The target here is the N-terminal SAM-like domain of a phage integrase from Enterococcus. Phage integrases cut and rejoin DNA, slotting a virus's genome into that of its bacterial host.

The target's sequence: MYKIDIFTALKELELSEKSRGLTKGTIKRNQDFVGRFLKYINSNFDINYVDEIRPNHIKAFLVSIFDRGNKPSYVNIYRKSIKAYFTYIECEEYIEYFKNPMLRVPKMKEGEVLVFPWSDEDILDRLQLTRQKN

The binder is a 92-residue minibinder whose two long helices lie against the target. It starts as: SLVHLKQPPGTLAYYRELQGKLDERVLEYAALQAEDNKLQARLKAARAAKDKDEALIADLERQIAEVNAKKEVVKKIKAELHTFMNEYKKNN

In silico complex, binder last:
């Protein structure tokens, strides 16, 4: 079983994106947005390795971005960057396809609060009740 | 160990060496994946041809097997590098 550090994987993503010819702007955005996500889950859930990240951790972060007064379209830009991170992790075979948490993180519905109905408290409670085995 | 490290463990220079080796393997894996993709596309086209070239198909299958073997070695090296970097972070 691989123990892949969440921040080391972000640095790998940066190099991979450079090697594929992505723009400097796209690379910087992904580094910034994923970096903020990783700091959030490390601080709030003590997560250090990519295989520890569950859909509810990602949802909690996206809700926190929304709760700061941001529109769903802006929240969805964060989601897109996080998706790029897990696509890289899956392509590197650090996780199996069916373990990619993005499979269970839909876009936030624009205009209404229907995609992420959960509060931070609800998410924390559900993580304690529905935590997947490692 | 599949990696050859020059710096003494526990030094910043050691961690920099690990990072450099990981960067090398990330680029190598990306290149192998790109080659794999090209070979898979060629194989698909060869299998779809009306006048199948069985020698070409067999050769493409052999090349794909070689690329996959190289990818497995790179994956093991990357796993070792991650283990060493994780231990460095615990201890420093």
């Amino acid at each position: 079983m691989y123990k892949i550090d969440i921040f080391t994987a972000l640095k790998e993503l940066e190099l991979s994106e450079k090697s594929r010819g992505l723009t400097k702007g796209t690379i910087k955005r992904n580094q910034d947005f994923v970096g903020r996500f990783l700091k959030y889950i490390n601080s709030n859930f003590d997560i250090n390795y990519v295989d520890e990240i569950r859909p509810n951790h990602i949802k909690a972060f996206l809700v926190s971005i929304f709760d700061r007064g941001n529109k769903p379209s802006y929240v969805n830009i964060y989601r897109k960057s996080i998706k790029a991170y897990f696509t890289y992790i899956e392509c590197e075979e650090y996780i199996e396809y069916f373990k990619n948490p993005m499979l269970r993180v839909p876009k936030m519905k624009e205009g209404e609060v229907l995609v992420f109905p959960w509060s931070d408290e609800d998410i924390l409670d559900r993580l304690q009740l529905t935590r997947q085995k490692n | 160990s599949l990696v050859h490290l020059k710096q003494p463990p526990g030094t910043l220079a050691y961690y920099r060496e690990l990072q450099g080796k990981l960067d090398e393997r990330v680029l190598e894996y990306a290149a192998l994946q790109a080659e794999d993709n090209k070979l898979q596309a060629r194989l698909k086209a060869a299998r779809a041809a009306k006048d199948k070239d069985e020698a070409l198909i067999a050769d493409l299958e052999r090349q794909i097997a070689e690329v996959n073997a190289k990818k497995e070695v790179v994956k093991k090296i990357k796993a070792e590098l991650h283990t060493f970097m994780n231990e460095y972070k615990k201890n420093n």

The site combines helices and loops. The target's helices supply Thr8, Lys11, Glu12, Leu15, Ser16, Ser19, Arg20, Tyr88 and Glu92, while its loops add Tyr2, Lys3, Ile4, Asp5, Asn48, Tyr49, Glu93 and Tyr94. So there is an acidic patch (Glu12, Glu92, Glu93), a greasy spot at Leu15, and a loop edge rich in tyrosine. In the starting model, the binder's first helix sets Leu22, Asp23, Val26 and Leu27 around Glu12 and Leu15, with Tyr29 near Glu92 and Glu93. Its second helix brings lysines 75 and 78 to the acidic patch, and His82, Asn86 and Lys89 to the loop edge. Structures and outcomes alike are read from a structure prediction model's view of the interface; nothing here has been measured.

Does asparagine 86 to histidine, on the second helix, help or hurt? Hurts, and by a large margin in the predictions, so the starting design remains the working design. Asn86 uses its side chain to hydrogen-bond to the backbone of the target's Lys3. His86 leans on Lys3 and Tyr49 instead and hydrogen-bonds to Tyr49, while the binder's Lys89 loses its hydrogen bond to Thr8. The new contacts probably don't make up for the two polar ones that go.

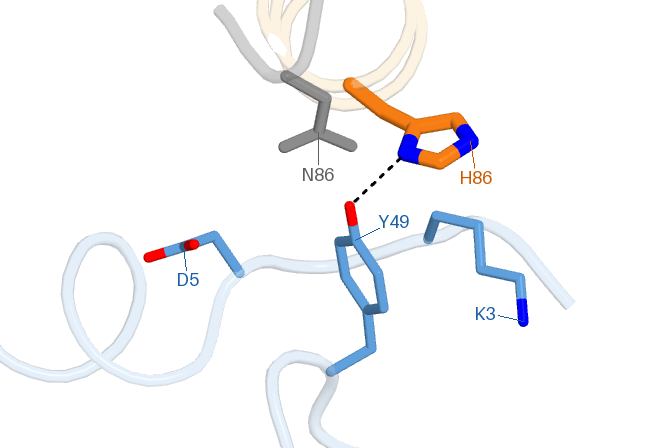
Asparagine 86 to histidine, with the old side chain in gray, the new one in orange, and the target's Lys3, Asp5 and Tyr49 in blue. In every panel, a dashed line is a polar contact in that particular model; the text follows the consensus of the predictions, so the two can differ.

Would a mutant with leucine 27 to isoleucine, tyrosine 29 to phenylalanine and lysine 75 to proline tend to improve or spoil binding? It is predicted to spoil it, badly, and the working design stands. Before the change, Leu27 rests on Leu15, Tyr29 touches Glu92 and hydrogen-bonds to Glu93, and Lys75 forms a salt bridge with Glu93. Afterward the model finds no docking it trusts, so there are no new contacts to compare. Proline commonly disrupts helices, and Lys75 sits in one, but this mutant can't separate the three substitutions.

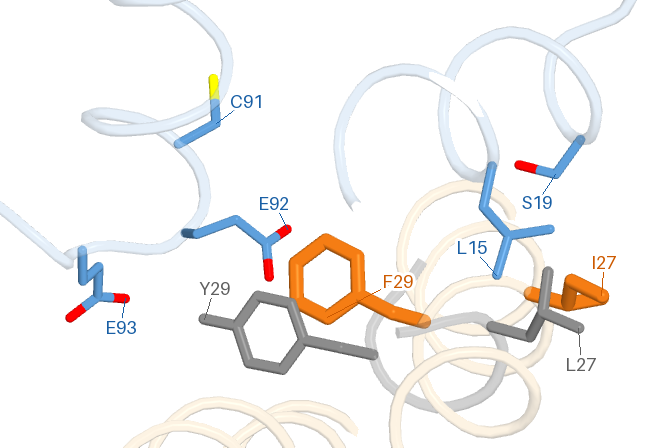
Tyrosine 29 to phenylalanine and leucine 27 to isoleucine, laid onto the earlier design's pose, near the target's Leu15, Ser19, Cys91, Glu92 and Glu93.

Is this binder improved by valine 26 to isoleucine, tyrosine 29 to histidine and lysine 78 to isoleucine together? It appears not; predicted binding worsens, and the working design is unchanged. The binder docks differently here. Val26 had touched Glu12 and Leu15, and Lys78 had paired with Glu92 and Tyr94; now Ile26 meets Phe45, Asn56 and His57, His29 meets Asn44 and Phe45, and Ile78 also lands on Phe45. Losing the lysine's charge may loosen the hold on the acidic patch, though the blame can't be divided among the three.

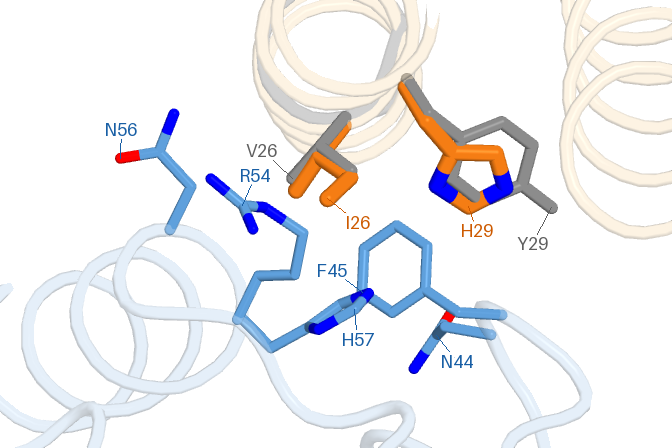
Valine 26 to isoleucine and tyrosine 29 to histidine, with the old binder laid onto the new pose, beside the target's Asn44, Phe45, Arg54, Asn56 and His57.

Does tyrosine 29 to histidine, on its own, help or hurt? Helps, according to the model, so the working design now carries His29. On the first helix, Tyr29 had touched Glu92 and hydrogen-bonded to Glu93. His29 still lies against Glu92 and now hydrogen-bonds to it, and the binder's Lys78 gains a salt bridge with Glu12. A smaller aromatic ring that can also carry positive charge plausibly suits this acidic corner.

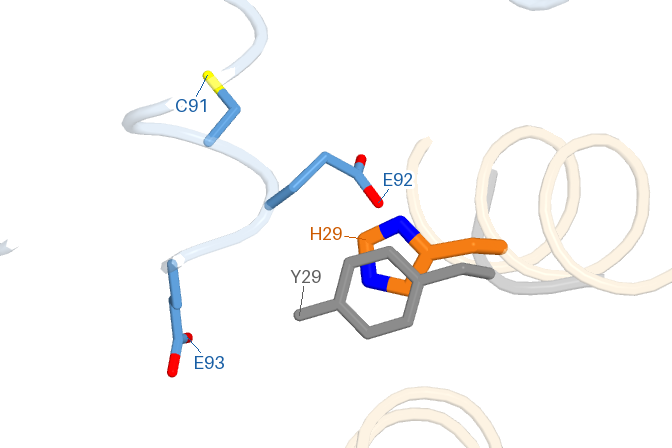
Tyrosine 29 to histidine, near the target's Cys91, Glu92 and Glu93.

Would glutamine 33 to phenylalanine, one helical turn further along, tend to improve or spoil binding? It seems to do neither: the prediction is about the same, and the working design keeps its glutamine. Neither side chain holds a steady contact with the target, which probably explains the flat result.

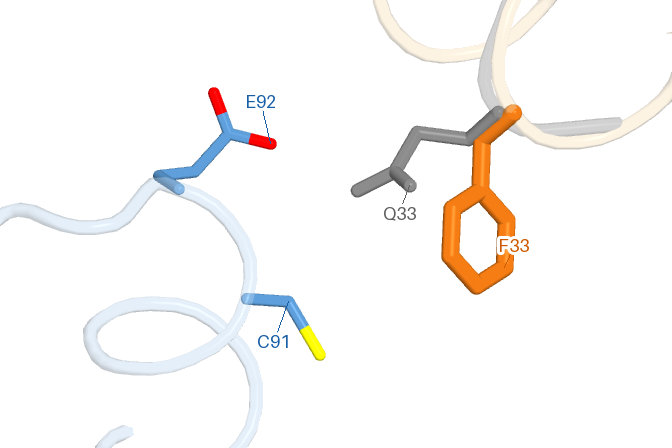
Glutamine 33 to phenylalanine, with the target's Cys91 and Glu92.

With His29 in place, is the binder improved by asparagine 86 to histidine? It appears not; predicted binding worsens, and Asn86 stays. The exchange looks familiar: the hydrogen bond to the backbone of Lys3 gives way to contacts with Lys3 and Tyr49, including a hydrogen bond to Tyr49, and Lys89 again lets go of Thr8. As before, the likely cost is the lost polar contacts.

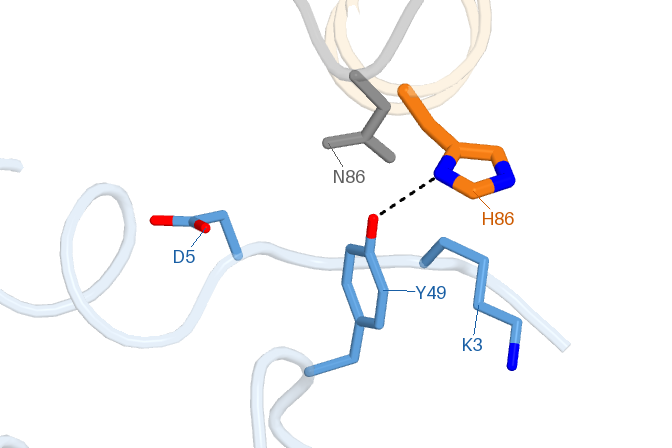
Asparagine 86 to histidine in the design carrying His29, with the target's Lys3, Asp5 and Tyr49.

Does histidine 82 to asparagine, on the second helix, help or hurt? Hurts, with a large predicted drop, so His82 remains in the working design. His82 touches Ile4 and Thr8 and hydrogen-bonds to Glu12 and Tyr94. Asn82 keeps only Ile4, and the binder's Leu22 loses its contact with Glu12. The shorter side chain probably can't cover the same ground.

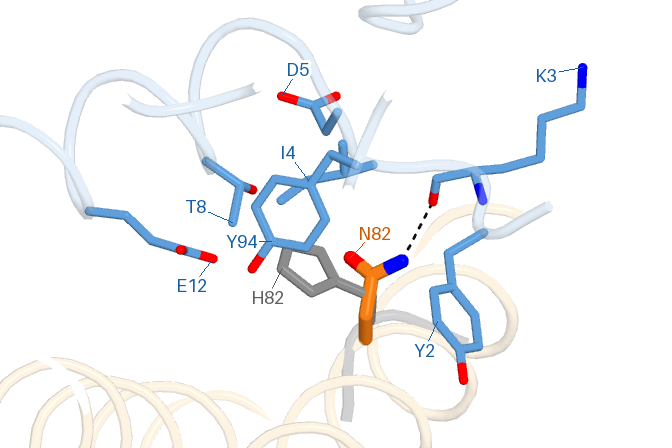
Histidine 82 to asparagine, surrounded by the target's Tyr2, Lys3, Ile4, Asp5, Thr8, Glu12 and Tyr94.

Would glutamine 33 to phenylalanine, threonine 83 to isoleucine and asparagine 86 to histidine, made together, tend to improve or spoil binding? The model expects them to spoil it, by a lot, and the working design holds. Phe33 still finds no steady contact. Ile83 reaches Tyr2, where Thr83 had touched nothing steadily, and His86 makes its usual swap of Lys3's backbone for Lys3 and Tyr49. Lys78 trades a hydrogen bond to Tyr94 for one to Tyr88, His82 picks up Tyr94, and Lys89 loses Thr8. The histidine probably contributes to the fall, having lowered the prediction alone, but the other shares are unclear.

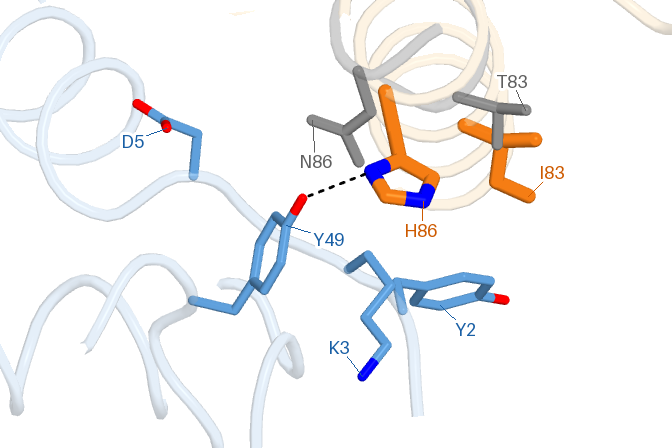
Asparagine 86 to histidine and threonine 83 to isoleucine, near the target's Tyr2, Lys3, Asp5 and Tyr49.

Is the binder improved by glutamate 54 to glutamine? It appears not; nothing much changes in the prediction, and Glu54 stays. This position, early in the second helix, has no steady target contact with either side chain, so removing its charge probably matters little to the interface.

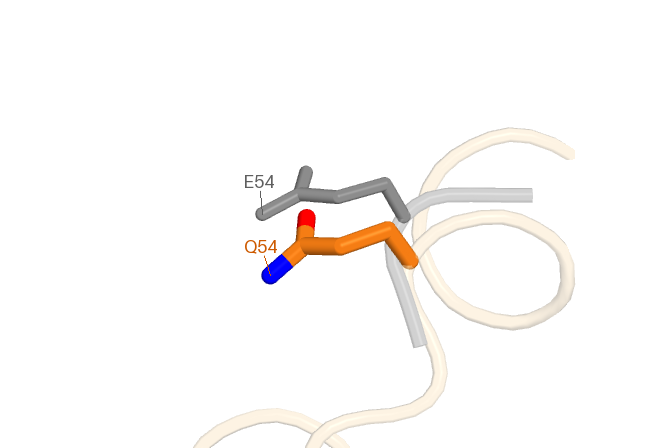
Glutamate 54 to glutamine, with no target residue close enough to be drawn.

Does valine 26 to isoleucine, alone on the first helix, help or hurt? Hurts, and the predicted loss is large, so the working design keeps valine. Val26 touches Glu12, Leu15 and Ser16; Ile26 keeps the first two and loses Ser16. Isoleucine is only slightly bigger, so perhaps the fit here is tight, but one lost contact hardly accounts for so steep a fall.

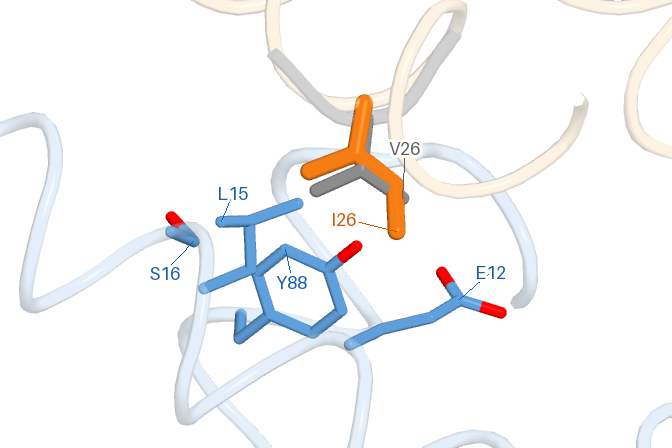
Valine 26 to isoleucine, facing the target's Glu12, Leu15, Ser16 and Tyr88.

Would arginine 16 to glutamine, valine 26 to isoleucine and alanine 79 to serine tend to improve or spoil binding together? They are predicted to spoil it, again heavily, and none is carried forward. Position 16 has no steady contact before or after. Ile26 once more gives up Ser16, while Ser79 stays on Tyr2 as Ala79 did, and His82 gains a contact with Tyr2. The isoleucine is a likely contributor, since it did poorly alone; the effects of the other two can't be isolated.

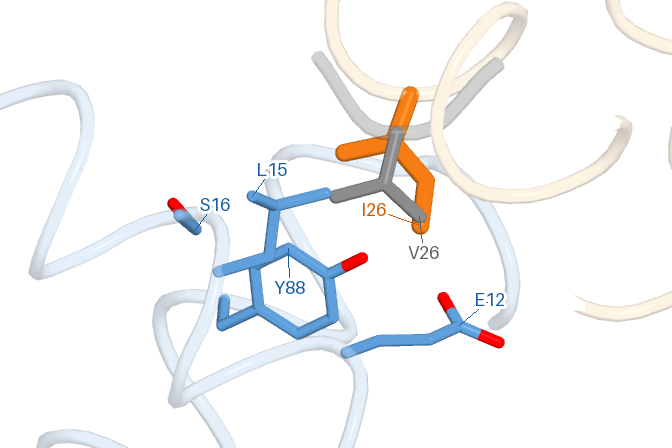
Valine 26 to isoleucine in the triple mutant, beside the target's Glu12, Leu15, Ser16 and Tyr88.

Is the binder improved by asparagine 37 to aspartate, threonine 83 to isoleucine and asparagine 86 to histidine? It appears not; binding is predicted to worsen greatly, and the working design stays put. Positions 37 and 83 have no steady contact in either version. The visible change is at 86, where the hydrogen bond to Lys3's backbone is replaced by contacts with Lys3 and Tyr49, and Lys89 loses Thr8. That loss of polar contacts probably plays a part, though it may not be the whole story.

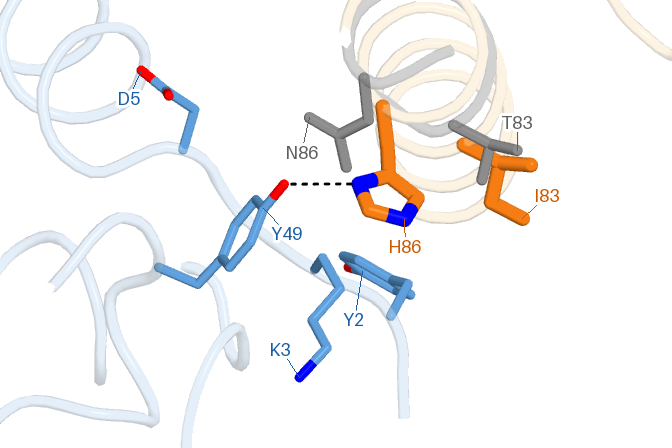
Asparagine 86 to histidine and threonine 83 to isoleucine in the mutant that also changes position 37, near the target's Tyr2, Lys3, Asp5 and Tyr49.

Does the mutant with leucine 22 to glutamine, alanine 30 to tyrosine and alanine 79 to leucine help or hurt? Hurts, by a wide predicted margin, so all three are dropped. Yet the contacts look richer. Gln22 adds a hydrogen bond to Glu12, Tyr30 reaches Ser16, Ser19 and Arg20 where Ala30 only grazed Ser19, Leu79 adds Tyr94 to Tyr2, and the binder's Met85 meets Thr8. What disappears is His29's hold on Glu92. The bulky additions may push that histidine away, but no single one can be blamed.

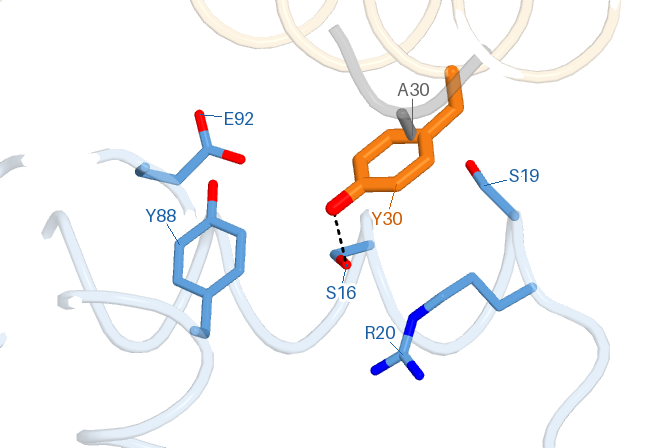
Alanine 30 to tyrosine, among the target's Ser16, Ser19, Arg20, Tyr88 and Glu92.

Would glutamine 33 to methionine tend to improve or spoil binding? Seems to do neither; the prediction is about the same, and Gln33 remains. Like the phenylalanine tried alone here, methionine makes no steady contact, so its greasier character probably has nothing to act on in this pose.

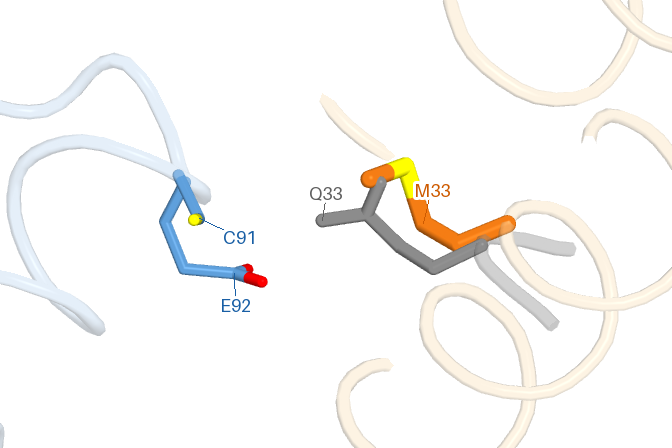
Glutamine 33 to methionine, with the target's Cys91 and Glu92.

Is the binder improved by glutamine 33 to phenylalanine, histidine 82 to asparagine and asparagine 86 to histidine together? It appears so, and by a large predicted margin: all three join His29 in the working design. The binder shifts on the target. Phe33 now lies against Ser16, Arg20, Tyr88 and Glu92, Asn82 moves to Asp5, and His86 merely brushes Asn48 and Tyr49. His29 adds Glu12, Ala30 meets Leu15, and Lys71 forms a salt bridge with Glu92, while Leu22, Asp23 and Val26 lose contacts. A large aromatic side chain finally having a surface to cover may be part of the gain. But none of the three helped alone, so the credit belongs to the set.

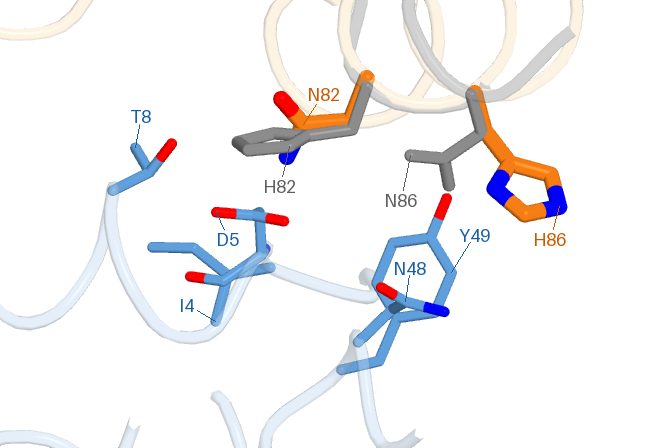
Histidine 82 to asparagine and asparagine 86 to histidine, with the old binder laid onto the new pose, near the target's Ile4, Asp5, Thr8, Asn48 and Tyr49.

Does alanine 79 to lysine, in this shifted design, help or hurt? Hurts, severely by the model's estimate, and Ala79 stays. The alanine only skims Tyr2 and Lys3. With lysine the model no longer commits to any docking, so there is no new contact to describe. A long, positively charged side chain next to the target's own Lys3 is probably unwelcome.

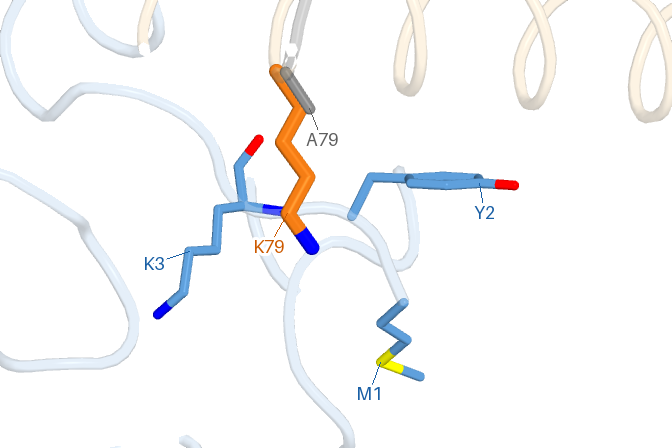
Alanine 79 to lysine, laid onto the earlier design's pose, near the target's Met1, Tyr2 and Lys3.

Would glutamate 72 to aspartate, lysine 76 to glutamine and threonine 83 to serine tend to improve or spoil binding? They are expected to spoil it, and by a lot, so the working design is unchanged. Glu72 sits near the like-charged Glu93, Lys76 lies against Tyr2, and Thr83 just brushes Tyr49. In the mutant, no docking is predicted with confidence. Aspartate keeps the awkward negative charge and glutamine gives up a positive one, which may not suit an acidic site, but the three can't be told apart.

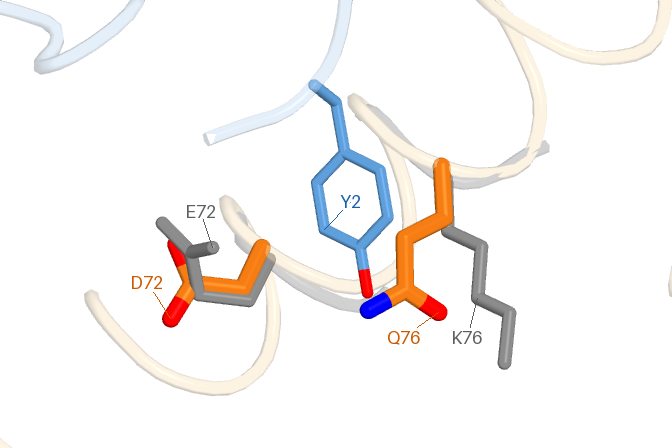
Lysine 76 to glutamine and glutamate 72 to aspartate, laid onto the earlier design's pose, with the target's Tyr2.

The best design overall is therefore the one with His29, Phe33, Asn82 and His86, predicted to be far better than the start: SLVHLKQPPGTLAYYRELQGKLDERVLEHAALFAEDNKLQARLKAARAAKDKDEALIADLERQIAEVNAKKEVVKKIKAELNTFMHEYKKNN

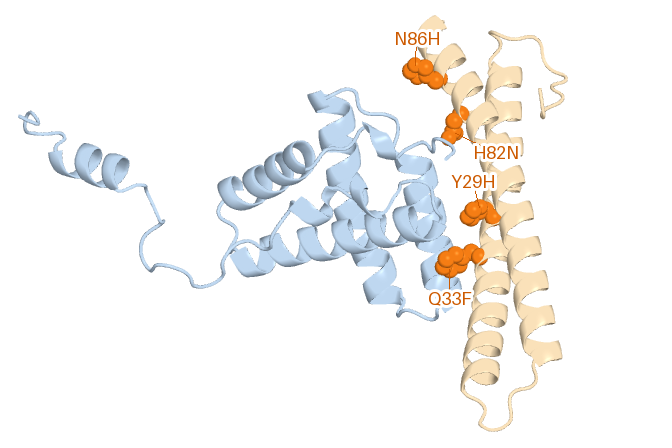
The whole final complex, with the target in pale blue, the binder in pale orange, and the side chains that differ from the start as orange spheres.

What does this target want from a binder? Above all, the predictions favor positive or hydrogen-bonding side chains facing its acidic patch. In the final model, Lys71 pairs with Glu92, Lys78 with Glu12, and Lys75 hydrogen-bonds to the backbone of Glu92, while His29 serves Glu12 and Glu92. Of these, only the histidine was shown to help by itself.

Position 33 favors a broad aromatic side chain over Ser16, Arg20, Tyr88 and Glu92, but only when the binder sits where it can reach them; in the earlier pose it gained nothing. Asn82 and His86 come with the same caution. Each looked harmful alone, and they paid off only alongside Phe33, so they are best treated as a set.

Elsewhere, restraint is favored. Valine is the better choice at 26, where isoleucine did poorly alone and in company. Position 79 favors alanine: lysine failed there alone, while serine and leucine appeared only in losing combinations. Small is also the safer choice at 30, though tyrosine was never tested there by itself. Proline in the second helix, and trading away the lysines that face the acidic patch, look like risks to avoid, though neither was isolated. A longer list of contacts is no guarantee either: new ones can come at the expense of those already holding the interface together.